What makes a nanobody design better against a HicA family toxin

The target was a type II toxin-antitoxin system HicA family toxin from Pelistega suis.

Target sequence: MSTIEKLYERLRKIPPPKDFKFEQLITLLTHFGCSLHEQRGGSSHKYFIFNSSRYGIVRLDMAKPHPSSNLKPYQIKAALLFINKYGII

Starting nanobody, numbered sequentially rather than by an antibody scheme: EVQLVESGGGLVQAGGSLRLFCAASGFTFSIYGMAWLRQAPGKRREWVALINTFDRTEYADSVKDRFTISRDNAKNTVSLQMNSLKPEDTAIYFCARSFGRNFGLWGQGTQVTVSS

Modelled complex:
């Protein structure tokens, strides 16, 4: 299995992983055509953009977790809903 | 060895029903979307139905409300229930897996022939 397949398999685990990093989500989503952006002024708030052929430009807002980069369970759930709704994977 | 094997094709009269099956092996089935495509003689292969890793389904307009895709992750199978069949549904039907927008694997296909 590729690194990307392993990341997606981990993201889908039940219960959600406690050590899935924000950087790993970047790697996964950018592989499938999302781009990462940040709000003007260098805030910790980020968003992913996907250009859906069916829905146009769509986005997922997410704050980078601190002090660790480990995603919270609600962030993993939000990422999975985004992937599902727009057919990103 | 990674494989998809389609079955269940045959000859059926218009208005009839047919159920296709796809058996998957050699990969982690649950992390892939699965699809049915079809190719009629002299035509391009066209997408028919998709089921994602969350069991959301999508259908081509030409088959919507007549065809139902389903998957069984425990058995590594995908099926396509085809009702109210029309001569225009005559084609070779292919099972495919998807990972994002890439159909990286499909089977040899199963023939469906719908007579009037």
């Amino acid at each position: 299995m590729s690194t990307i397949e392993k990341l997606y398999e981990r993201l889908r685990k039940i219960p959600p992983p406690k050590d899935f990093k924000f950087e790993q989500l970047i790697t996964l989503l950018t592989h499938f055509g999302c781009s990462l952006h940040e709000q003007r002024g260098g805030s910790s708030h980020k968003y992913f953009i996907f250009n859906s052929s069916r829905y146009g430009i769509v986005r997922l807002d997410m704050a980078k977790p601190h002090p660790s980069s480990n995603l919270k369970p609600y962030q993993i759930k939000a990422a999975l809903l985004f992937i599902n709704k727009y057919g990103i994977i | 060895e990674v494989q998809l094997v389609e079955s269940g094709g045959g000859l059926v009269q218009a208005g009839g029903s047919l159920r296709l099956f796809c058996a998957a092996s050699g990969f982690t089935f649950s992390i892939y979307g699965m699809a049915w495509l079809r190719q009629a003689p002299g035509k391009r292969r066209e997408w028919v139905a998709l089921i994602n890793t969350f069991d959301r389904t999508e259908y081509a307009d030409s088959v919507k409300d007549r065809f139902t895709i389903s998957r069984d992750n425990a058995k590594n199978t995908v099926s396509l229930q085809m009702n109210s069949l029309k001569p225009e549904d005559t084609a070779i039907y292919f099972c495919a897996r998807s990972f994002g927008r890439n159909f990286g694997l499909w089977g040899q296909g199963t023939q469906v022939t719908v007579s009037s």

All structures and binding outcomes here came from a model, and none was measured.

Trial 1. The CDR3 mutation F99L was predicted to be strongly deleterious. In the parent sequence, the starting nanobody, F99 rested against the target's I4, E5, Y8, F32 and I89. With leucine there, the model could not place the binder reliably. Leucine is hydrophobic but smaller and branched, so this largely nonpolar patch probably needed the broad, flat ring.

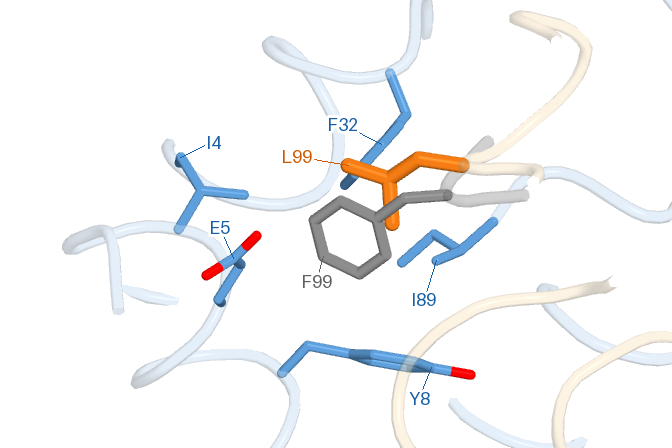
F99L beside target I4, E5, Y8, F32 and I89, with the old side chain gray, the new one orange and target residues blue. Here and below, any dashes link polar atoms that lie close in one sampled model; only those that persist from model to model count as bonds in the text.

Trial 2. F54K/F99L, in CDR2 and CDR3, was predicted to be highly deleterious. The binder's F54 had lain against target L80 and N84, and the variant had no dependable binding pose. A charged lysine would be an awkward neighbor for leucine, but F99L alone had already had this effect, so the cost of F54K could not be judged.

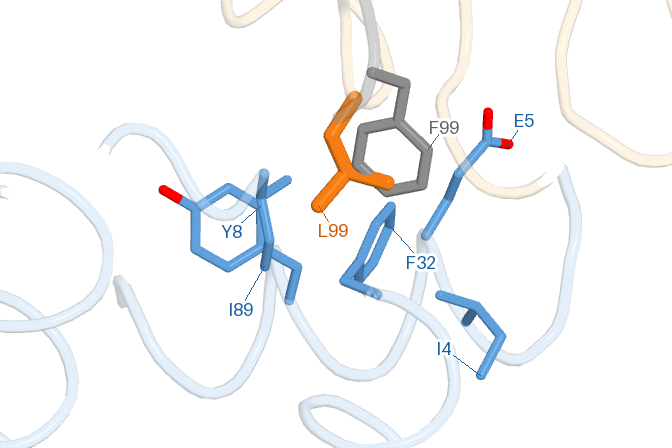
F99L, with target I4, E5, Y8, F32 and I89.

Trial 3. For F99I, the prediction was severely deleterious. The packing of the binder's ring against the target gave way to an uncertain pose. Isoleucine branches closer to the backbone than leucine yet fared similarly, which suggested that hydrophobicity alone was not enough at this position.

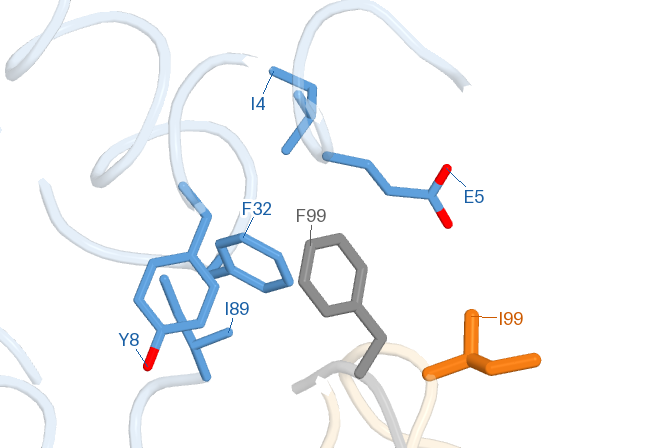
F99I laid onto the parent's pose, near target I4, E5, Y8, F32 and I89.

Trial 4. T57V, in CDR2, was predicted to be neutral. Neither threonine nor valine made lasting contact with the target. The two have nearly the same shape, and the hydroxyl apparently contributed little. The parent sequence was kept.

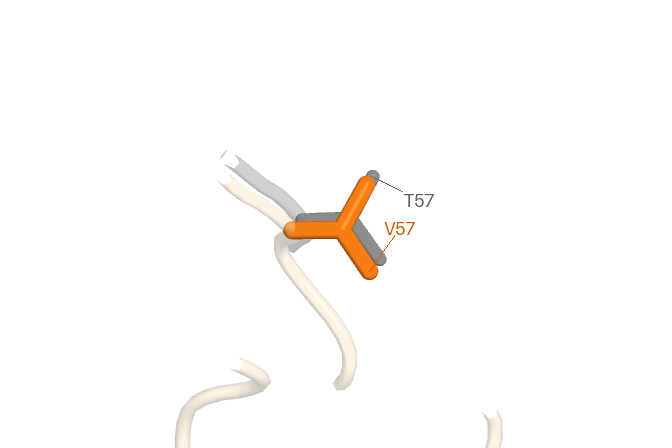
T57V, with no target residue close enough to be drawn.

Trial 5. S30L/R56Y, in CDR1 and CDR2, was predicted to be beneficial. Binder residue 30 kept its backbone hydrogen bond to target R12. Where the binder's R56 had leaned on target N84, Y56 spread across target R54, K85, Y86 and G87. Elsewhere in the binder, F54 gained packing on target R12 and D55 gained hydrogen bonds to target N84, while T53 lost its backbone bond to R12.

A tyrosine ring can lie along arginine and lysine side chains without the repulsion another positive charge would meet. That was a plausible source of the gain, although neither mutation was tested alone. The pair entered the parent sequence.

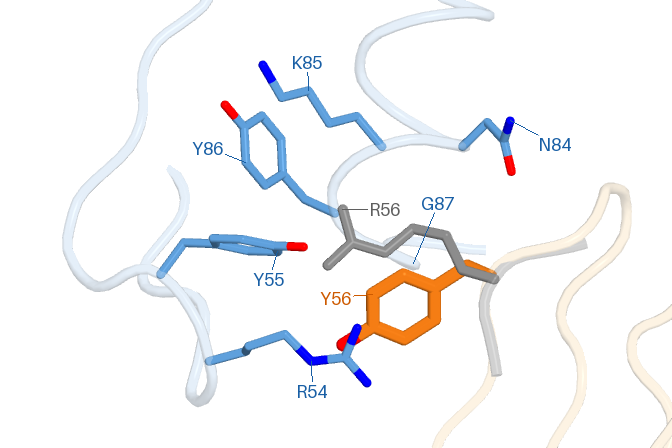
R56Y, with the old binder laid onto the new pose, near target R54, N84, K85, Y86 and G87.

Trial 6. A beneficial effect was predicted for T28V/N102E, in CDR1 and CDR3. The binder's T28 had grazed target E9, and V28 grazed both M1 and E9. Binder residue 102 stayed out of steady contact. The clearer changes were indirect: the binder's T53 regained its backbone bond to target R12 and formed hydrogen bonds with the backbone of target I89, while F99 lost its packing on target Y8. CDR2 may have seated better, but the contacts did not show how either mutation helped. Both were carried forward.

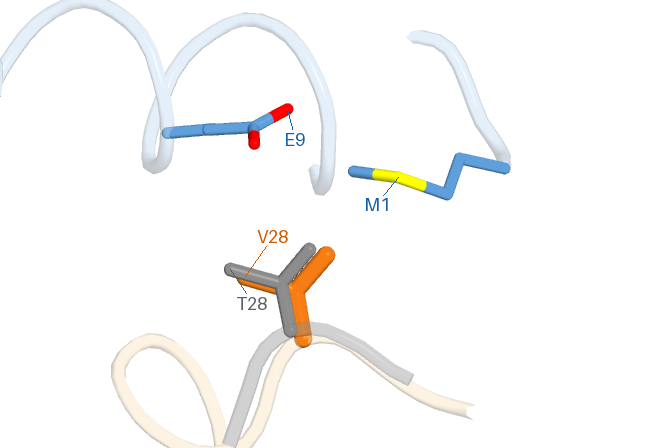
T28V, with target M1 and E9.

Trial 7. T57L/E58P, both in CDR2, was predicted to be strongly deleterious. In the parent sequence, the backbone of T57 by now hydrogen-bonded to target R54, and L57 lost that bond. E58 had brushed target S53 and R54, whereas P58 brushed only R54. The binder's N52 lost its hold on target G87 and I89, and T53 came off target Y8, although F99 regained it. Proline restricts the backbone and may have shifted the loop, but the larger leucine could also have contributed.

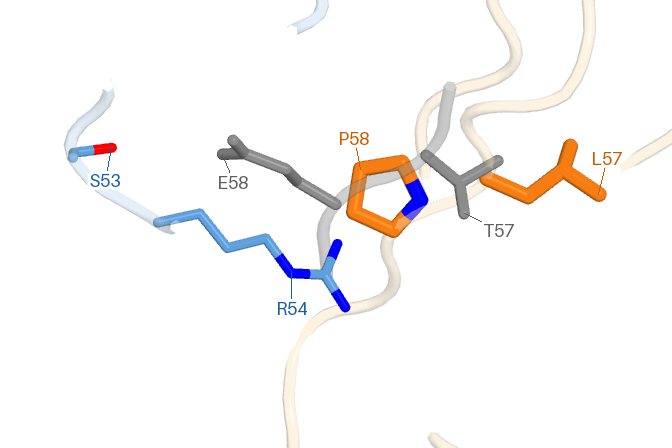
T57L/E58P, with target S53 and R54.

Trial 8. The prediction for L30V/G100Q, in CDR1 and CDR3, was highly deleterious. The backbone of the binder's L30 had bonded to target R12, and G100 had lightly touched target F32 and I88. The variant could not be positioned with confidence. Glutamine might have crowded the target or restricted the loop beside F99, though its effect was not separated from that of valine.

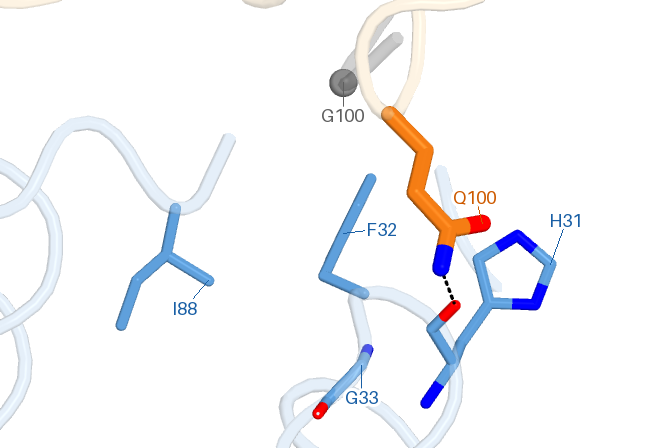
G100Q, with target H31, F32, G33 and I88.

Trial 9. Y32K, in CDR1, was predicted to be very deleterious. The binder's tyrosine had both packed against and hydrogen-bonded to target E5. Lysine formed salt bridges with target E5 and E9, but the binder's I31 lost its packing on E5 and Y8, and L30 lost its backbone bond to target R12. New contacts from binder F99 to target Y8 and binder E102 to target H31 did not compensate. Exposed salt bridges compete with water, and these were probably worth less than a ring that helped seat CDR1 against the helix.

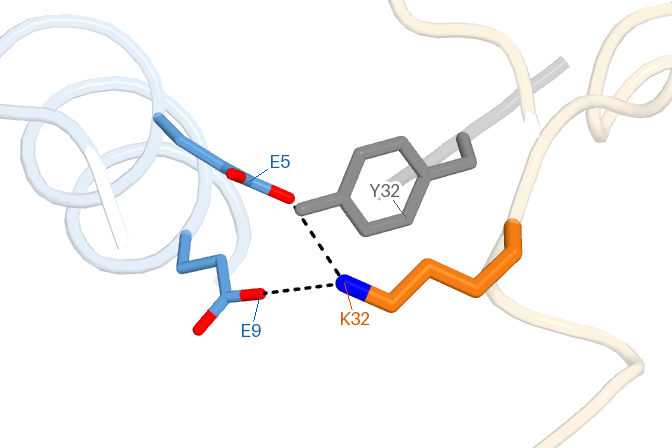
Y32K, with target E5 and E9.

Trial 10. The CDR2 pair N52Q/Y56D was predicted to be severely deleterious. The binder's N52 had hydrogen-bonded to target N84 and the backbone of I89, and packed on G87. Q52 instead bonded to the G87 backbone and packed on I89. D56 formed a salt bridge with target R54 but gave up the tyrosine's broad packing and its backbone bond to N84. Bonds from binder D55 to target N84 and binder T57 to target R54 also disappeared. Losing the ring was a likely cause, though the mutations were not separated.

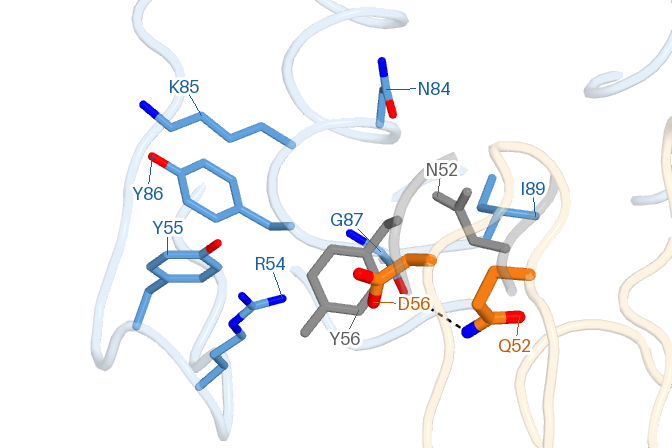
N52Q/Y56D, with target R54, N84, K85, Y86, G87 and I89.

Trial 11. Y56R/E102D was predicted to have a large deleterious effect. Restored to CDR2, arginine only skimmed target N84 and K85, and the binder's D102, like E102, had no stable target contact. Binder N52 lost its contacts with target G87 and I89, and T53 lost its main-chain pairing with I89, although V28 gained packing on target M1. The result fitted a preference for a ring at binder position 56, without excluding an indirect effect of E102D.

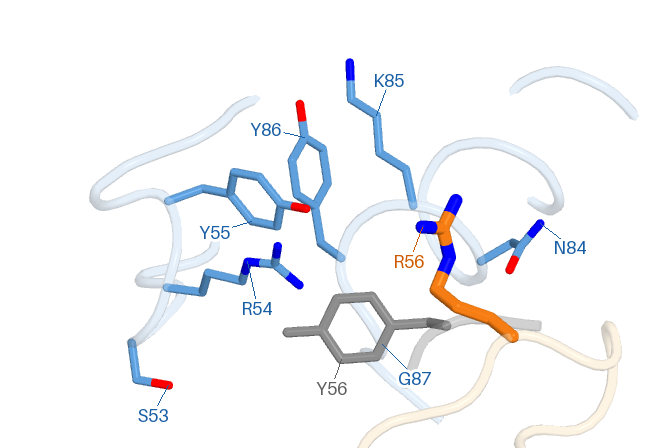
Y56R, with target R54, N84, K85, Y86 and G87.

Trial 12. V28P/F99P, in CDR1 and CDR3, was predicted to be strongly deleterious. The binder's V28 had been at the fringe, near target M1 and E9, while F99 sat against target I4, E5, F32 and I89. No reliable pose emerged. Removing the aromatic ring could have sufficed, as in the earlier trials, and either proline might also have distorted its loop.

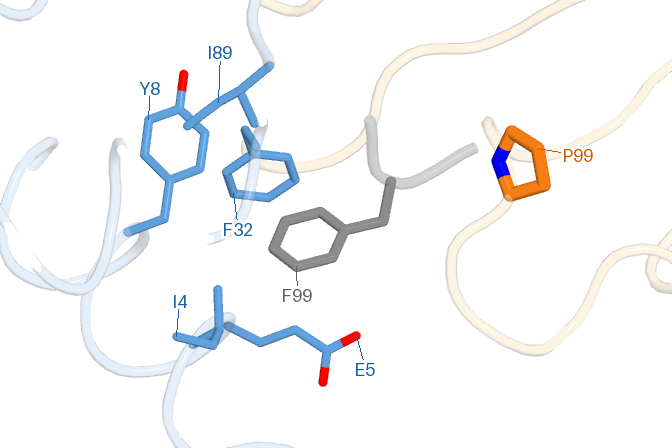
F99P laid onto the parent's pose, near target I4, E5, Y8, F32 and I89.

Trial 13. For E58Y, in CDR2, the predicted effect was highly deleterious. The glutamate had only marginal contact with target S53 and R54, and the tyrosine had no steady partner. Binder Y56 gained packing on target N84 and F99 on target Y8, but N52 lost its contacts with target G87 and I89, and T53 lost its main-chain pairing with I89. The negative charge may have helped orient CDR2 near the target's R54, since the light direct contact hardly explained so large a loss.

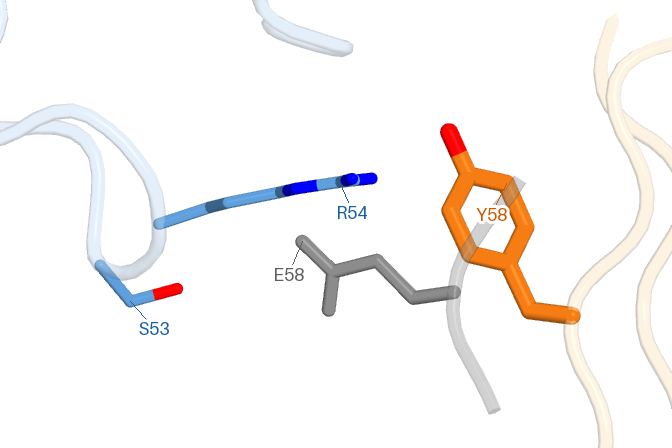
E58Y, with target S53 and R54.

Trial 14. T53R, in CDR2, was predicted to be severely deleterious. The binder's threonine had hydrogen-bonded to target Y8, R12 and the backbone of I89, while packing against Y8 and I89. With arginine, the model found no convincing arrangement. A long, positive side chain probably could not fit this snug site, especially beside the target's own R12.

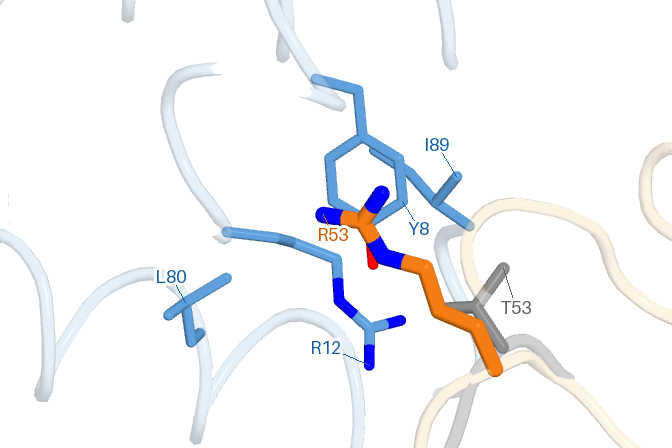
T53R laid onto the parent's pose, near target Y8, R12, L80 and I89.

Trial 15. L30Y/F99V, in CDR1 and CDR3, drew a strongly deleterious prediction. The pose became uncertain, leaving no support for the bond from binder residue 30 to target R12 or the packing of residue 99. Valine is smaller still than leucine or isoleucine and presumably left the hydrophobic patch underfilled. Little could therefore be learned about L30Y.

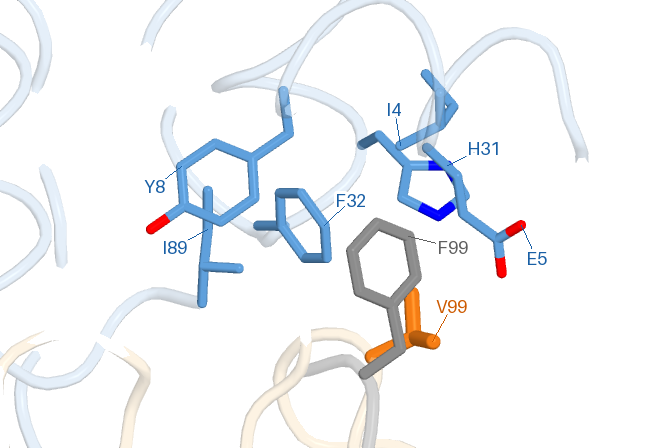
F99V, with target I4, E5, Y8, H31, F32 and I89.

Trial 16. L30D/Y56F, in CDR1 and CDR2, was predicted to be neutral. The binder's D30 kept the backbone bond to target R12 and added a salt bridge to it. F56 still covered target R54, Y86 and G87, but no longer engaged K85 or N84. Binder N52 lost contacts with target N84 and G87, and T53 its packing on target Y8, while F99 gained Y8 and E102 bonded to target H31. The ring at position 56 seemed to matter more than its hydroxyl, although opposing effects might have cancelled. The parent sequence stayed unchanged.

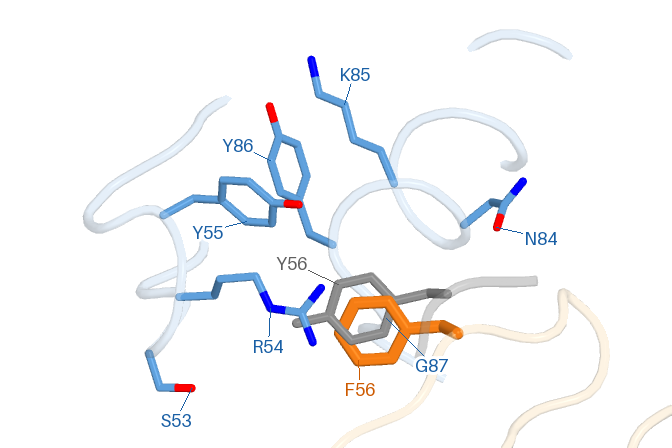
Y56F, with target R54, N84, K85, Y86 and G87.

Trial 17. N52R, in CDR2, was predicted to be beneficial. Arginine gave up the asparagine's hydrogen bonds to target N84 and the I89 backbone. It instead bonded to the backbone of target G87 and packed on both G87 and I89. Binder V28 settled on target E9, F54 reached target I83 and Y56 hydrogen-bonded to target R54, while F99 lost target I89.

Arginine's long stem and hydrogen-donating tip plausibly suited this exposed backbone. Q52 had made similar contacts in trial 10, where Y56D may have masked any benefit. N52R was carried forward.

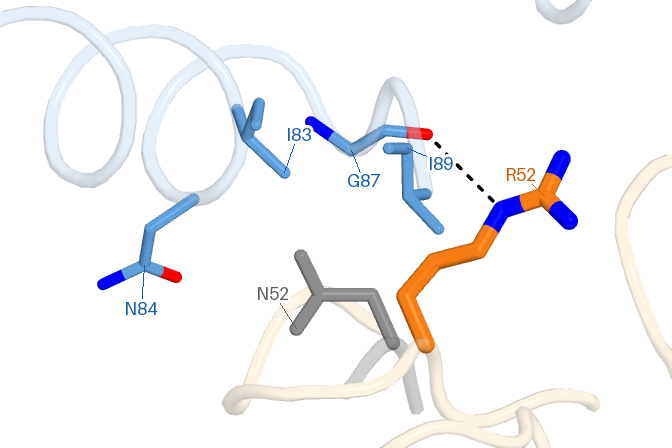
N52R, with target I83, N84, G87 and I89.

The best design overall carried T28V/S30L/N52R/R56Y/N102E. It was predicted to be far better than the starting nanobody, and its interface was modelled with confidence.

Final sequence: EVQLVESGGGLVQAGGSLRLFCAASGFVFLIYGMAWLRQAPGKRREWVALIRTFDYTEYADSVKDRFTISRDNAKNTVSLQMNSLKPEDTAIYFCARSFGREFGLWGQGTQVTVSS

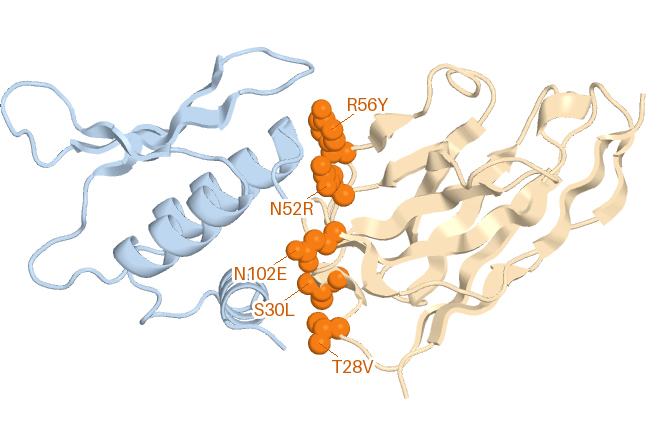
The whole final complex, with the target pale blue, the binder pale orange and side chains that differ from the start as orange spheres.

Against this target, the predictions favored a binder that covered both the helix bearing E5, Y8, E9 and R12 and the stretch from L80 to I89. In CDR3, they favored phenylalanine at position 99, against target I4, E5 and F32. In CDR1, they favored tyrosine at 32 against target E5, with I31 packed along the helix and the backbone of residue 30 bonded to target R12.

In CDR2, the preferred residues were arginine at 52 for target G87 and I89, a small, hydrogen-bonding threonine at 53 for target Y8 and I89, and an aromatic ring at 56 across target R54, Y86 and G87. The binder's F54 covered target R12, L80, I83 and N84, though it was never changed alone. Its E58 was worth keeping despite making little contact.

The predictions argued against aliphatic residues at binder position 99, a bulky positive side chain at 53 and tyrosine at 58. Changes to G100 and prolines in the loops also looked risky, but were only seen alongside other mutations. Finally, the predictions disfavored trading a well-packed ring for a salt bridge, as happened at binder position 32 and, with another mutation present, at 56.